Q: The target is the tRNA threonylcarbamoyladenosine biosynthesis protein TsaE from a Candidatus Kaiserbacteria bacterium.

Target sequence: MTQTTYTVAQPTDFLPIVKEILGYPYVTTGQAVVIALMGDLGAGKTTFTQQLGAVLGVSGSITSPTFTIMKQYPLTHAQFDTLVHIDAYRFESESEAVPLRLTEIFETPRTIVCLEWPERIATVVSDTAIKMNIEVGPNNDRIVTIDWPTGK

Starting binder: MITEKEAERIYRRFAKLAKKYGAEVEYLYQDADGKPFFYVILKKNGVTMVMLFNANPEAKKNEKKKLKKAEEFLEEQQ

This is the structural model for those sequences.
Amino acid sequence: MTQTTYTVAQPTDFLPIVKEILGYPYVTTGQAVVIALMGDLGAGKTTFTQQLGAVLGVSGSITSPTFTIMKQYPLTHAQFDTLVHIDAYRFESESEAVPLRLTEIFETPRTIVCLEWPERIATVVSDTAIKMNIEVGPNNDRIVTIDWPTGK
Amino acid sequence: MITEKEAERIYRRFAKLAKKYGAEVEYLYQDADGKPFFYVILKKNGVTMVMLFNANPEAKKNEKKKLKKAEEFLEEQQ
């Protein structure tokens, strides 16, 4: 497992991270690219998702999903047909997630998934997920740590 | 605790909203081991929004906020 650390002082500082994720060699065919976003409320998980959506050409706004569990956005991007944004914060148990069929979504090609609060549904988050942790640092910057999945 | 009757009442508010905007709406109620929950699913112009209502004490408190978010979503998709 390879780990990378970034400092993010403003929302656009996520753009190099987005580009690195989209260019990562294993971001390829056969299944969804899942980004598991960890961090406290207000750490920047939705801000990262907004920057990713902008790069992917999402029309319309990506808003905090606190009152929504999932939104799916069609894309006309070269690599991806769909962005799926999931916020698991409000699940009371993993059984509540079963009707969403998340395993099927994660196995769908040309799909990129931003999953906030992955620890609420840990049993369905695979080792192939890109794991991103966002912490508030000493100068109110964000310290972003990415655990890249190993390849084959 | 959310009953099936209360879930249907809430769903009808979302269905009315969906009809106003020409959107698709779906609803699923389940009771897993005495812990009921339900989903409302809205779809317009290829964009899907899924909302969960469960036994969380905030569920009833958040109904109006979820309806407002759903209307904003539907307006954006026009």
């Amino acid at each position: 497992m390879t780990q990378t650390t970034y400092t993010v002082a403003q929302p656009t500082d996520f753009l190099p991270i987005v580009k690195e994720i989209l260019g990562y060699p294993y971001v390829t065919t056969g299944q969804a690219v899942v980004i598991a976003l960890m961090g406290d409320l207000g750490a920047g998980k939705t801000t990262f998702t907004q920057q990713l959506g902008a790069v992917l050409g999402v029309s319309g706004s990506i808003t905090s999903p606190t009152f929504t569990i999932m939104k799916q956005y069609p894309l006309t991007h070269a690599q991806f047909d769909t962005l799926v944004h999931i916020d698991a914060y409000r699940f009371e148990s993993e059984s509540e997630a079963v009707p969403l069929r998340l395993t099927e979504i994660f196995e769908t090609p040309r799909t990129i998934v931003c999953l906030e609060w992955p620890e609420r549904i840990a049993t369905v988050v695979s080792d192939t997920a890109i794991k991103m942790n966002i912490e508030v640092g000493p100068n109110n910057d964000r310290i972003v740590t990415i655990d890249w999945p190993t390849g084959k | 605790m959310i009953t099936e009757k209360e879930a249907e009442r809430i769903y009808r508010r979302f269905a009315k909203l969906a009809k106003k905007y020409g959107a698709e709406v779906e609803y699923l109620y389940q009771d897993a081991d005495g812990k009921p929950f339900f989903y409302v699913i809205l779809k317009k112009n290829g964009v899907t929004m899924v909302m969960l209502f469960n036994a969380n004490p905030e569920a009833k408190k958040n109904e109006k906020k979820k309806l407002k978010k759903a209307e904003e979503f539907l307006e954006e998709q026009q």

A: None of these binders has been made or tested, so every structure and binding effect here is a prediction.

Q: The first candidate changes the binder with Y39F and Q77Y. Tyr39, on strand 2, hydrogen-bonds to the backbone of target Glu96 and rests on Pro99 and Leu100. Gln77, on helix 2, has no steady contact. What happens?

A: Predicted affinity rises, and this becomes the reference. Phe39 loses the hydrogen bond but keeps both nonpolar contacts, so the hydroxyl seems dispensable. Tyr77 reaches target Gly60 and hydrogen-bonds to the Ser61 backbone. Either substitution could explain the gain.

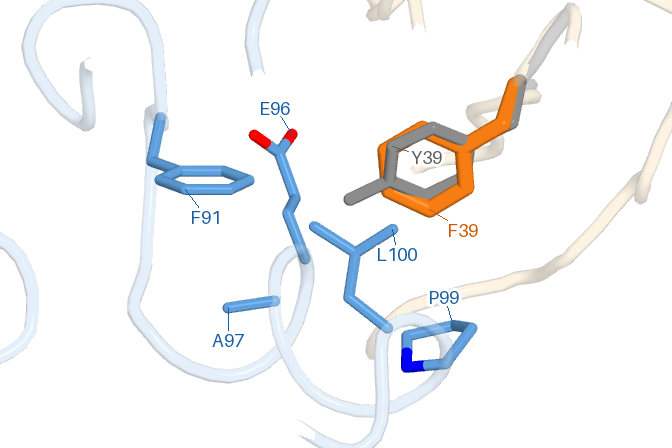
Y39F near target Glu96, Pro99 and Leu100, with the old side chain gray, the new one orange and target residues blue. Dashes in these pictures mark polar contacts in a single prediction; the text goes by what most predictions agree on, which may be fewer bonds.

Q: What about L28I, A32V and K66F? Leu28 now has no steady contact, Ala32 grazes target Ser95, and Lys66 lies against target Phe67.

A: They are predicted to weaken binding. Ile28 brushes Pro99, Val32 meets Ser95 and Phe66 stays on Phe67. However, binder Phe37 leaves Pro99, and binder Asn54 loses hydrogen bonds to Arg90 and Glu96, which may outweigh the added contact.

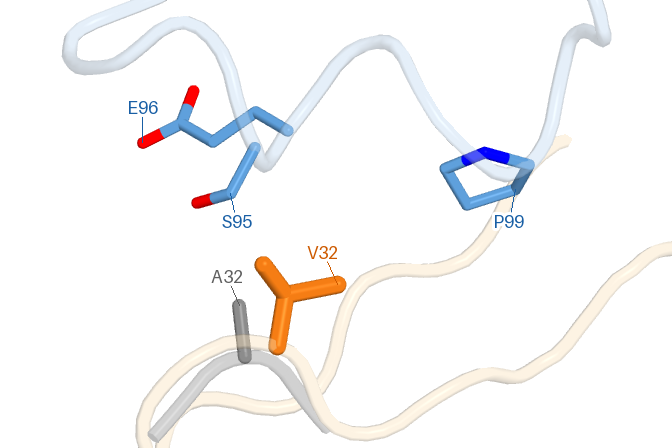
A32V near target Ser95, Glu96 and Pro99.

Q: Next come F39V, K69L and Y77L. Phe39 covers target Pro99 and Leu100, Lys69 has no steady partner, and Tyr77 holds target Gly60 and Ser61.

A: This candidate comes out far behind in the prediction. Leu69 finds target Phe67, but Val39 keeps only Leu100, Leu77 loses its hold, and binder Val50 drops a backbone hydrogen bond to Ile69. The smaller side chains probably lack the rings' reach.

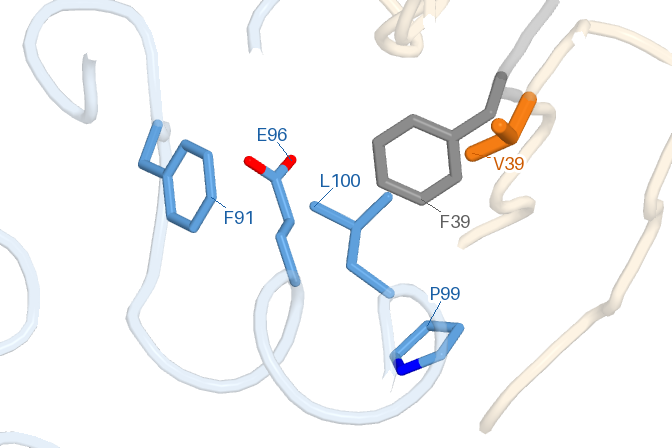
F39V near target Phe91, Pro99 and Leu100.

Q: And L28I, T48I and K69E? Leu28 and Lys69 lack steady contacts, while Thr48, on strand 3, touches target Gln72 and pairs with its backbone.

A: The trio is predicted to stabilize the complex and is carried forward. Ile28 only skims Pro99, and Ile48 keeps the same contacts. Glu69 lies against target Phe67 and hydrogen-bonds to its backbone and to Thr68. A carboxylate suits a loop offering hydrogen-bond donors, making K69E the likeliest contributor, though it is not isolated.

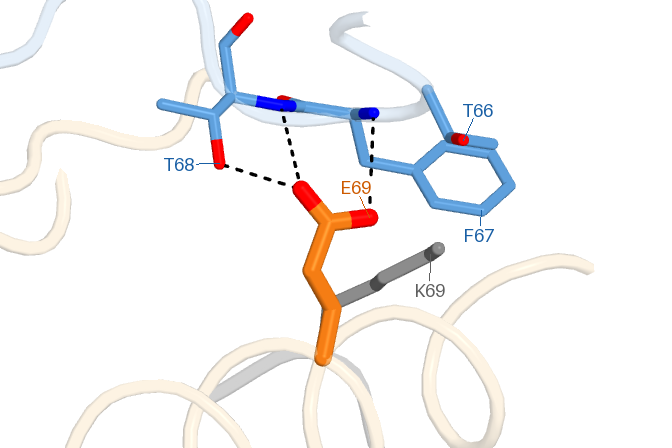
K69E near target Thr66, Phe67 and Thr68.

Q: What does F37V do alone? Phe37, on strand 2, sits against target Glu96 and Pro99.

A: It is predicted to boost binding, giving a new reference. Val37 keeps both contacts. Binder Ala32 and Asp33 now engage Ser95, and binder Leu52 gains a backbone hydrogen bond with Phe67. Removing the bulky ring may let the sheet settle closer.

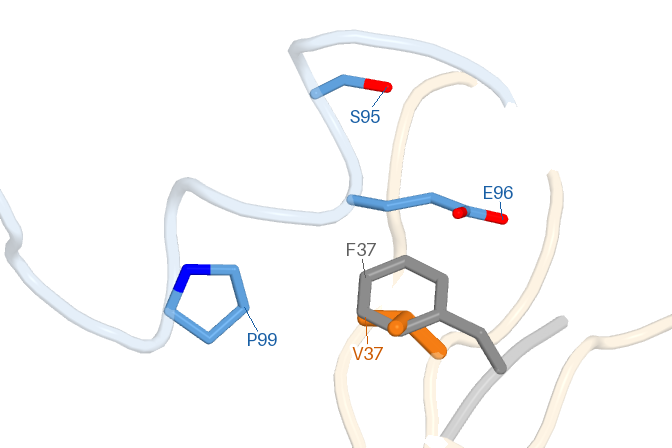
F37V near target Ser95, Glu96 and Pro99.

Q: How about V50T? Val50, on strand 3, touches target Ile69 and Met70 and pairs with their backbones.

A: Predicted affinity hardly moves, so the reference stands. Threonine keeps these contacts, probably because it shares valine's branched shape.

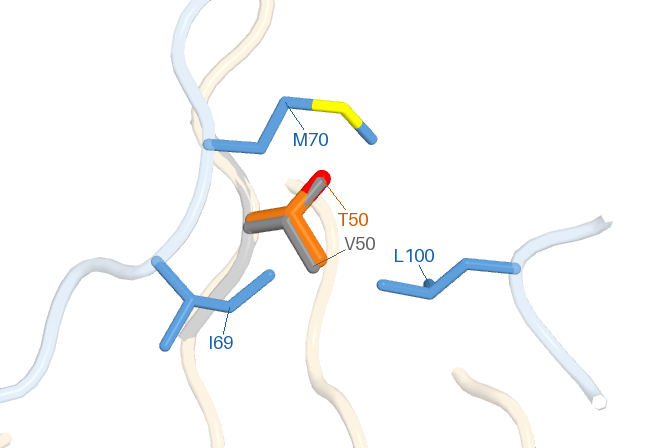
V50T near target Ile69, Met70 and Leu100.

Q: Take L52I, K66T and Y77S. Leu52 pairs with the backbone of target Phe67 and touches Ile69, Arg90 and Phe91. Lys66 leans on Phe67, and Tyr77 hydrogen-bonds to target Ser61.

A: Predicted affinity falls. Thr66 still touches Phe67, but Ile52 loses Arg90, Ser77 has no steady partner, and binder Glu69 gives up part of its grip on the loop. These losses may add up.

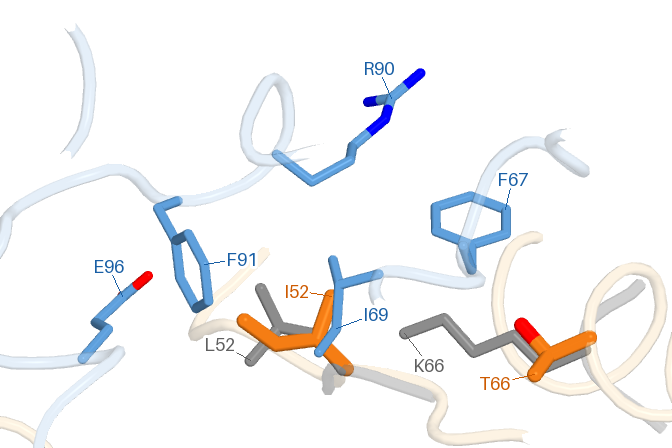
L52I and K66T near target Phe67, Ile69, Arg90 and Phe91.

Q: What if R12K accompanies V50T? Arg12, on helix 1, has no steady contact, and Val50 lies along target Ile69 and Met70.

A: The prediction is about level, and neither is kept. Lys12 also stays clear of the target. Thr50 retains the backbone pairing, which may matter more than its lost side-chain contact with Ile69.

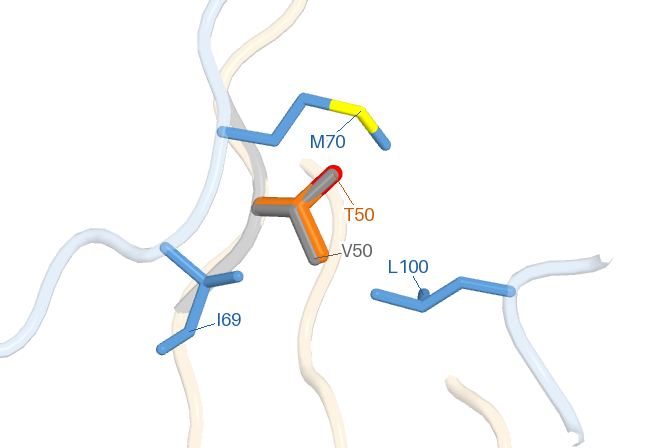
V50T beside target Ile69 and Met70.

Q: Now Q30N, F39D and Y77L. Gln30 touches target Pro99, Phe39 nestles among target Ile69, Phe91, Pro99 and Leu100, and Tyr77 bonds to the Ser61 backbone.

A: These are predicted to destabilize the complex severely. Asn30 and Leu77 make no steady contacts, and Asp39 only grazes Pro99. A short, charged side chain in that hydrophobic patch is a plausible main cause, though the other losses could contribute.

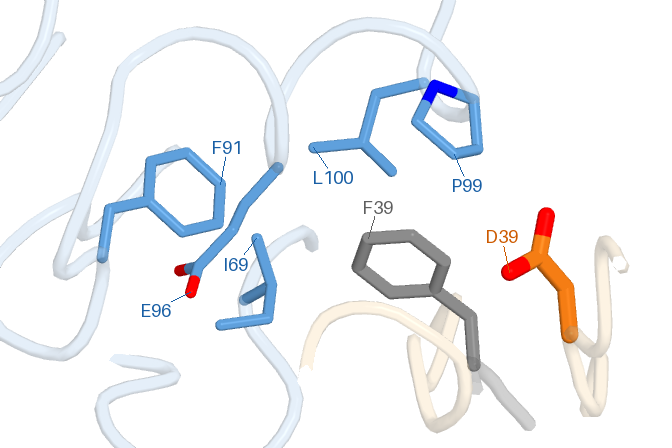
F39D near target Ile69, Phe91, Pro99 and Leu100.

Q: What of G46V, I48R and M49W? Gly46, in a loop, brushes target Gln72 and Pro74. Ile48 pairs with Gln72, and Met49 rests on target Thr68 and Lys71.

A: The candidate falls far behind in the prediction. No reliable bound arrangement emerges, so contacts cannot explain it. Three larger side chains might crowd the pairing strand.

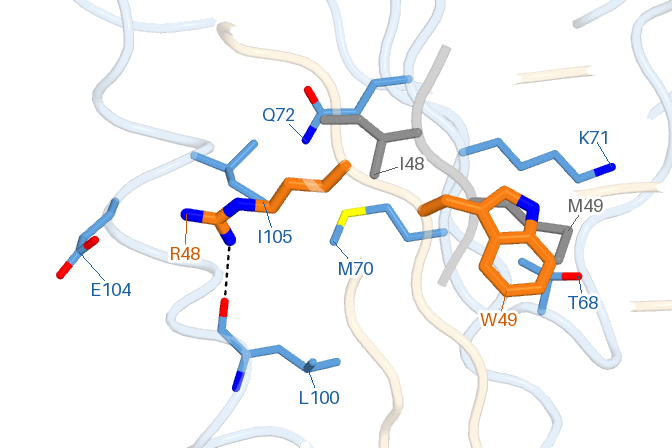
I48R and M49W with target Thr68, Met70, Lys71 and Gln72.

Q: And K66M alone, where Lys66 lies against target Phe67?

A: Predicted binding is essentially unchanged, and the reference stays. Met66 touches the same ring, suggesting that this contact needs no charge. Binder Phe73 gains Lys71, while Tyr77 loses its Ser61 bond.

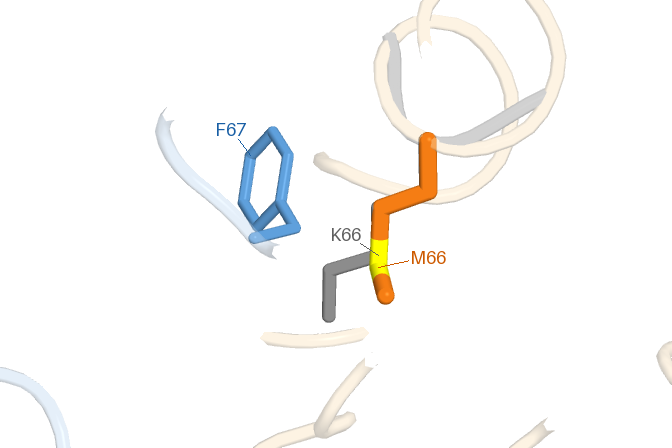
K66M beside target Phe67.

Q: Consider I28W, I48M and V50A. Ile28 skims target Pro99 and Leu100, Ile48 lies along Gln72, and Val50 along Ile69 and Met70.

A: They are predicted to diminish binding sharply. Trp28 makes fuller contact and Met48 adds Met70, but Ala50 keeps only its backbone bonds, and binder Leu52 unpairs from Phe67. Added bulk beside a hollowed position may shift the sheet.

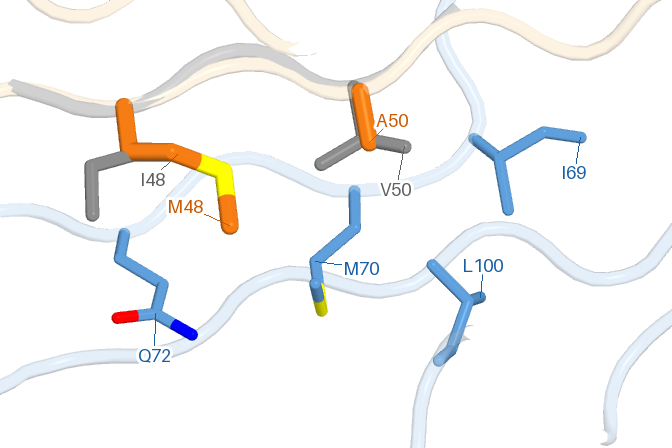
V50A and I48M near target Ile69, Met70 and Gln72.

Q: How do I48Q, M49Y and M51H fare? Ile48 pairs with target Gln72, Met49 touches Thr68 and Lys71, and Met51 touches Phe67.

A: Predicted affinity falls steeply. Gln48 keeps its contacts and Tyr49 adds a hydrogen bond to Thr68, but His51 makes only glancing contact, and binder Leu52 loses Phe67 and Arg90. Rings may fit here less readily than flexible methionines.

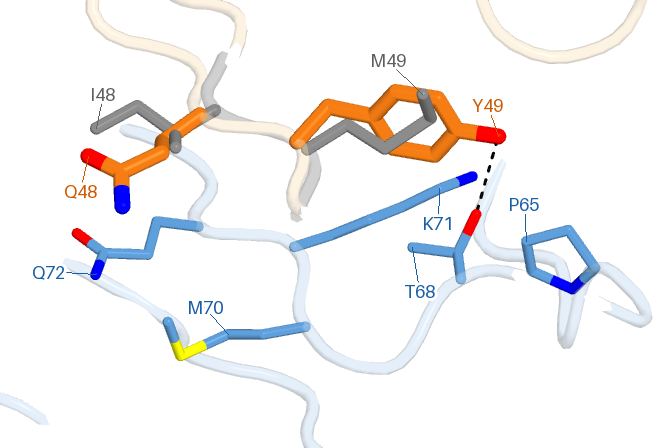
M49Y and I48Q near target Thr68, Lys71 and Gln72.

Q: What about N62M? Asn62, on helix 2, borders target Phe67.

A: It makes little difference to predicted binding and is not kept. Met62 also meets Phe67, while binder Phe39 and Val50 lose side-chain contact with Ile69. Extra hydrophobicity here apparently brings no net benefit.

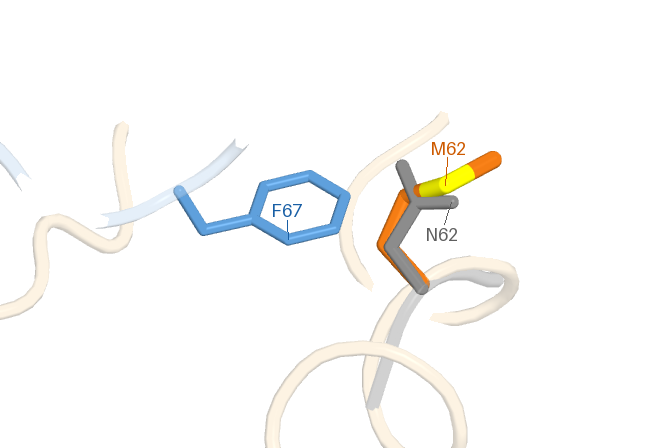
N62M beside target Phe67.

Q: Then I28A, V47A and N54D? Ile28 grazes target Pro99 and Leu100, Val47 rests on Tyr73, and Asn54 hydrogen-bonds to Glu92.

A: Together they are predicted to weaken binding. Both alanines make only faint contact, Asp54 makes no steady one, and binder Leu52 unpairs from Phe67. Lost packing and repulsion between Asp54 and target Glu92 are both plausible causes.

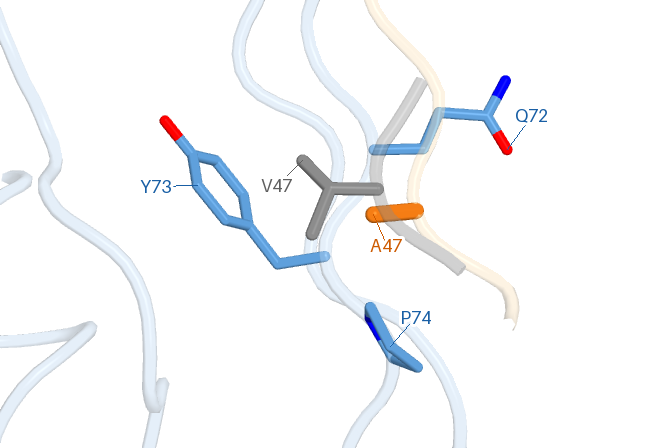
V47A near target Gln72, Tyr73 and Pro74.

Q: And I48T, where Ile48 touches and pairs with target Gln72?

A: This reversal comes out about even in the prediction, so Ile48 stays. Thr48 keeps both interactions, suggesting that T48I contributed little earlier.

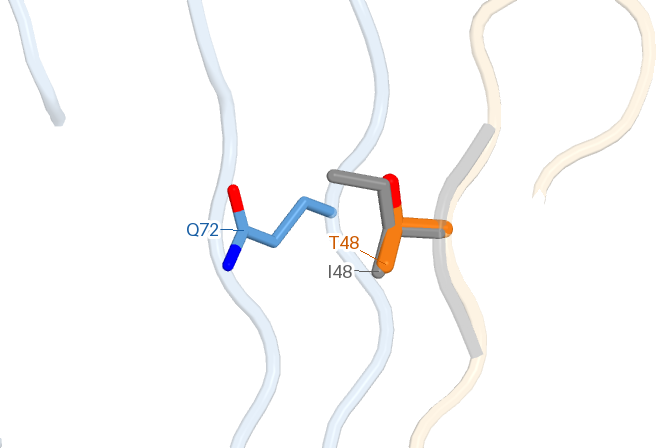
I48T beside target Gln72.

Q: Which design is best overall?

A: The reference carrying L28I, F37V, Y39F, T48I, K69E and Q77Y. It comes out far ahead of the start in the prediction, with a confidently modelled interface.

Final binder: MITEKEAERIYRRFAKLAKKYGAEVEYIYQDADGKPVFFVILKKNGVIMVMLFNANPEAKKNEKKKLKEAEEFLEEYQ

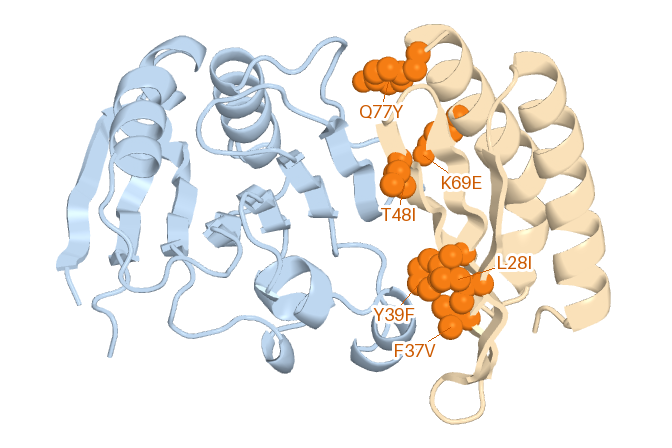
The whole final complex, with the target pale blue, the binder pale orange and side chains that differ from the start as orange spheres.

Q: What does this target want from a binder?

A: The predictions favor a strand, binder positions 48 to 52, that pairs with the backbone of target Phe67, Ile69, Met70 and Gln72. Valine or threonine suits position 50, and isoleucine or threonine suits 48, alongside Met49, Met51 and Leu52.

They also favor an aromatic ring at 39 for the patch of target Ile69, Phe91, Pro99 and Leu100, with compact valine at 37. Polar anchors surround this core: binder Glu69 at the target's Thr66 to Thr68 loop, Tyr77 near Ser61, and Asn54 near Glu92. Positions 62 and 66 flank target Phe67 and accept methionine without predicted gain.

The predictions argue against shrinking or charging position 39, crowding the pairing strand, trimming Val50 or Tyr77, and placing an acid at 54. These warnings come from combined substitutions, so each one's share is uncertain.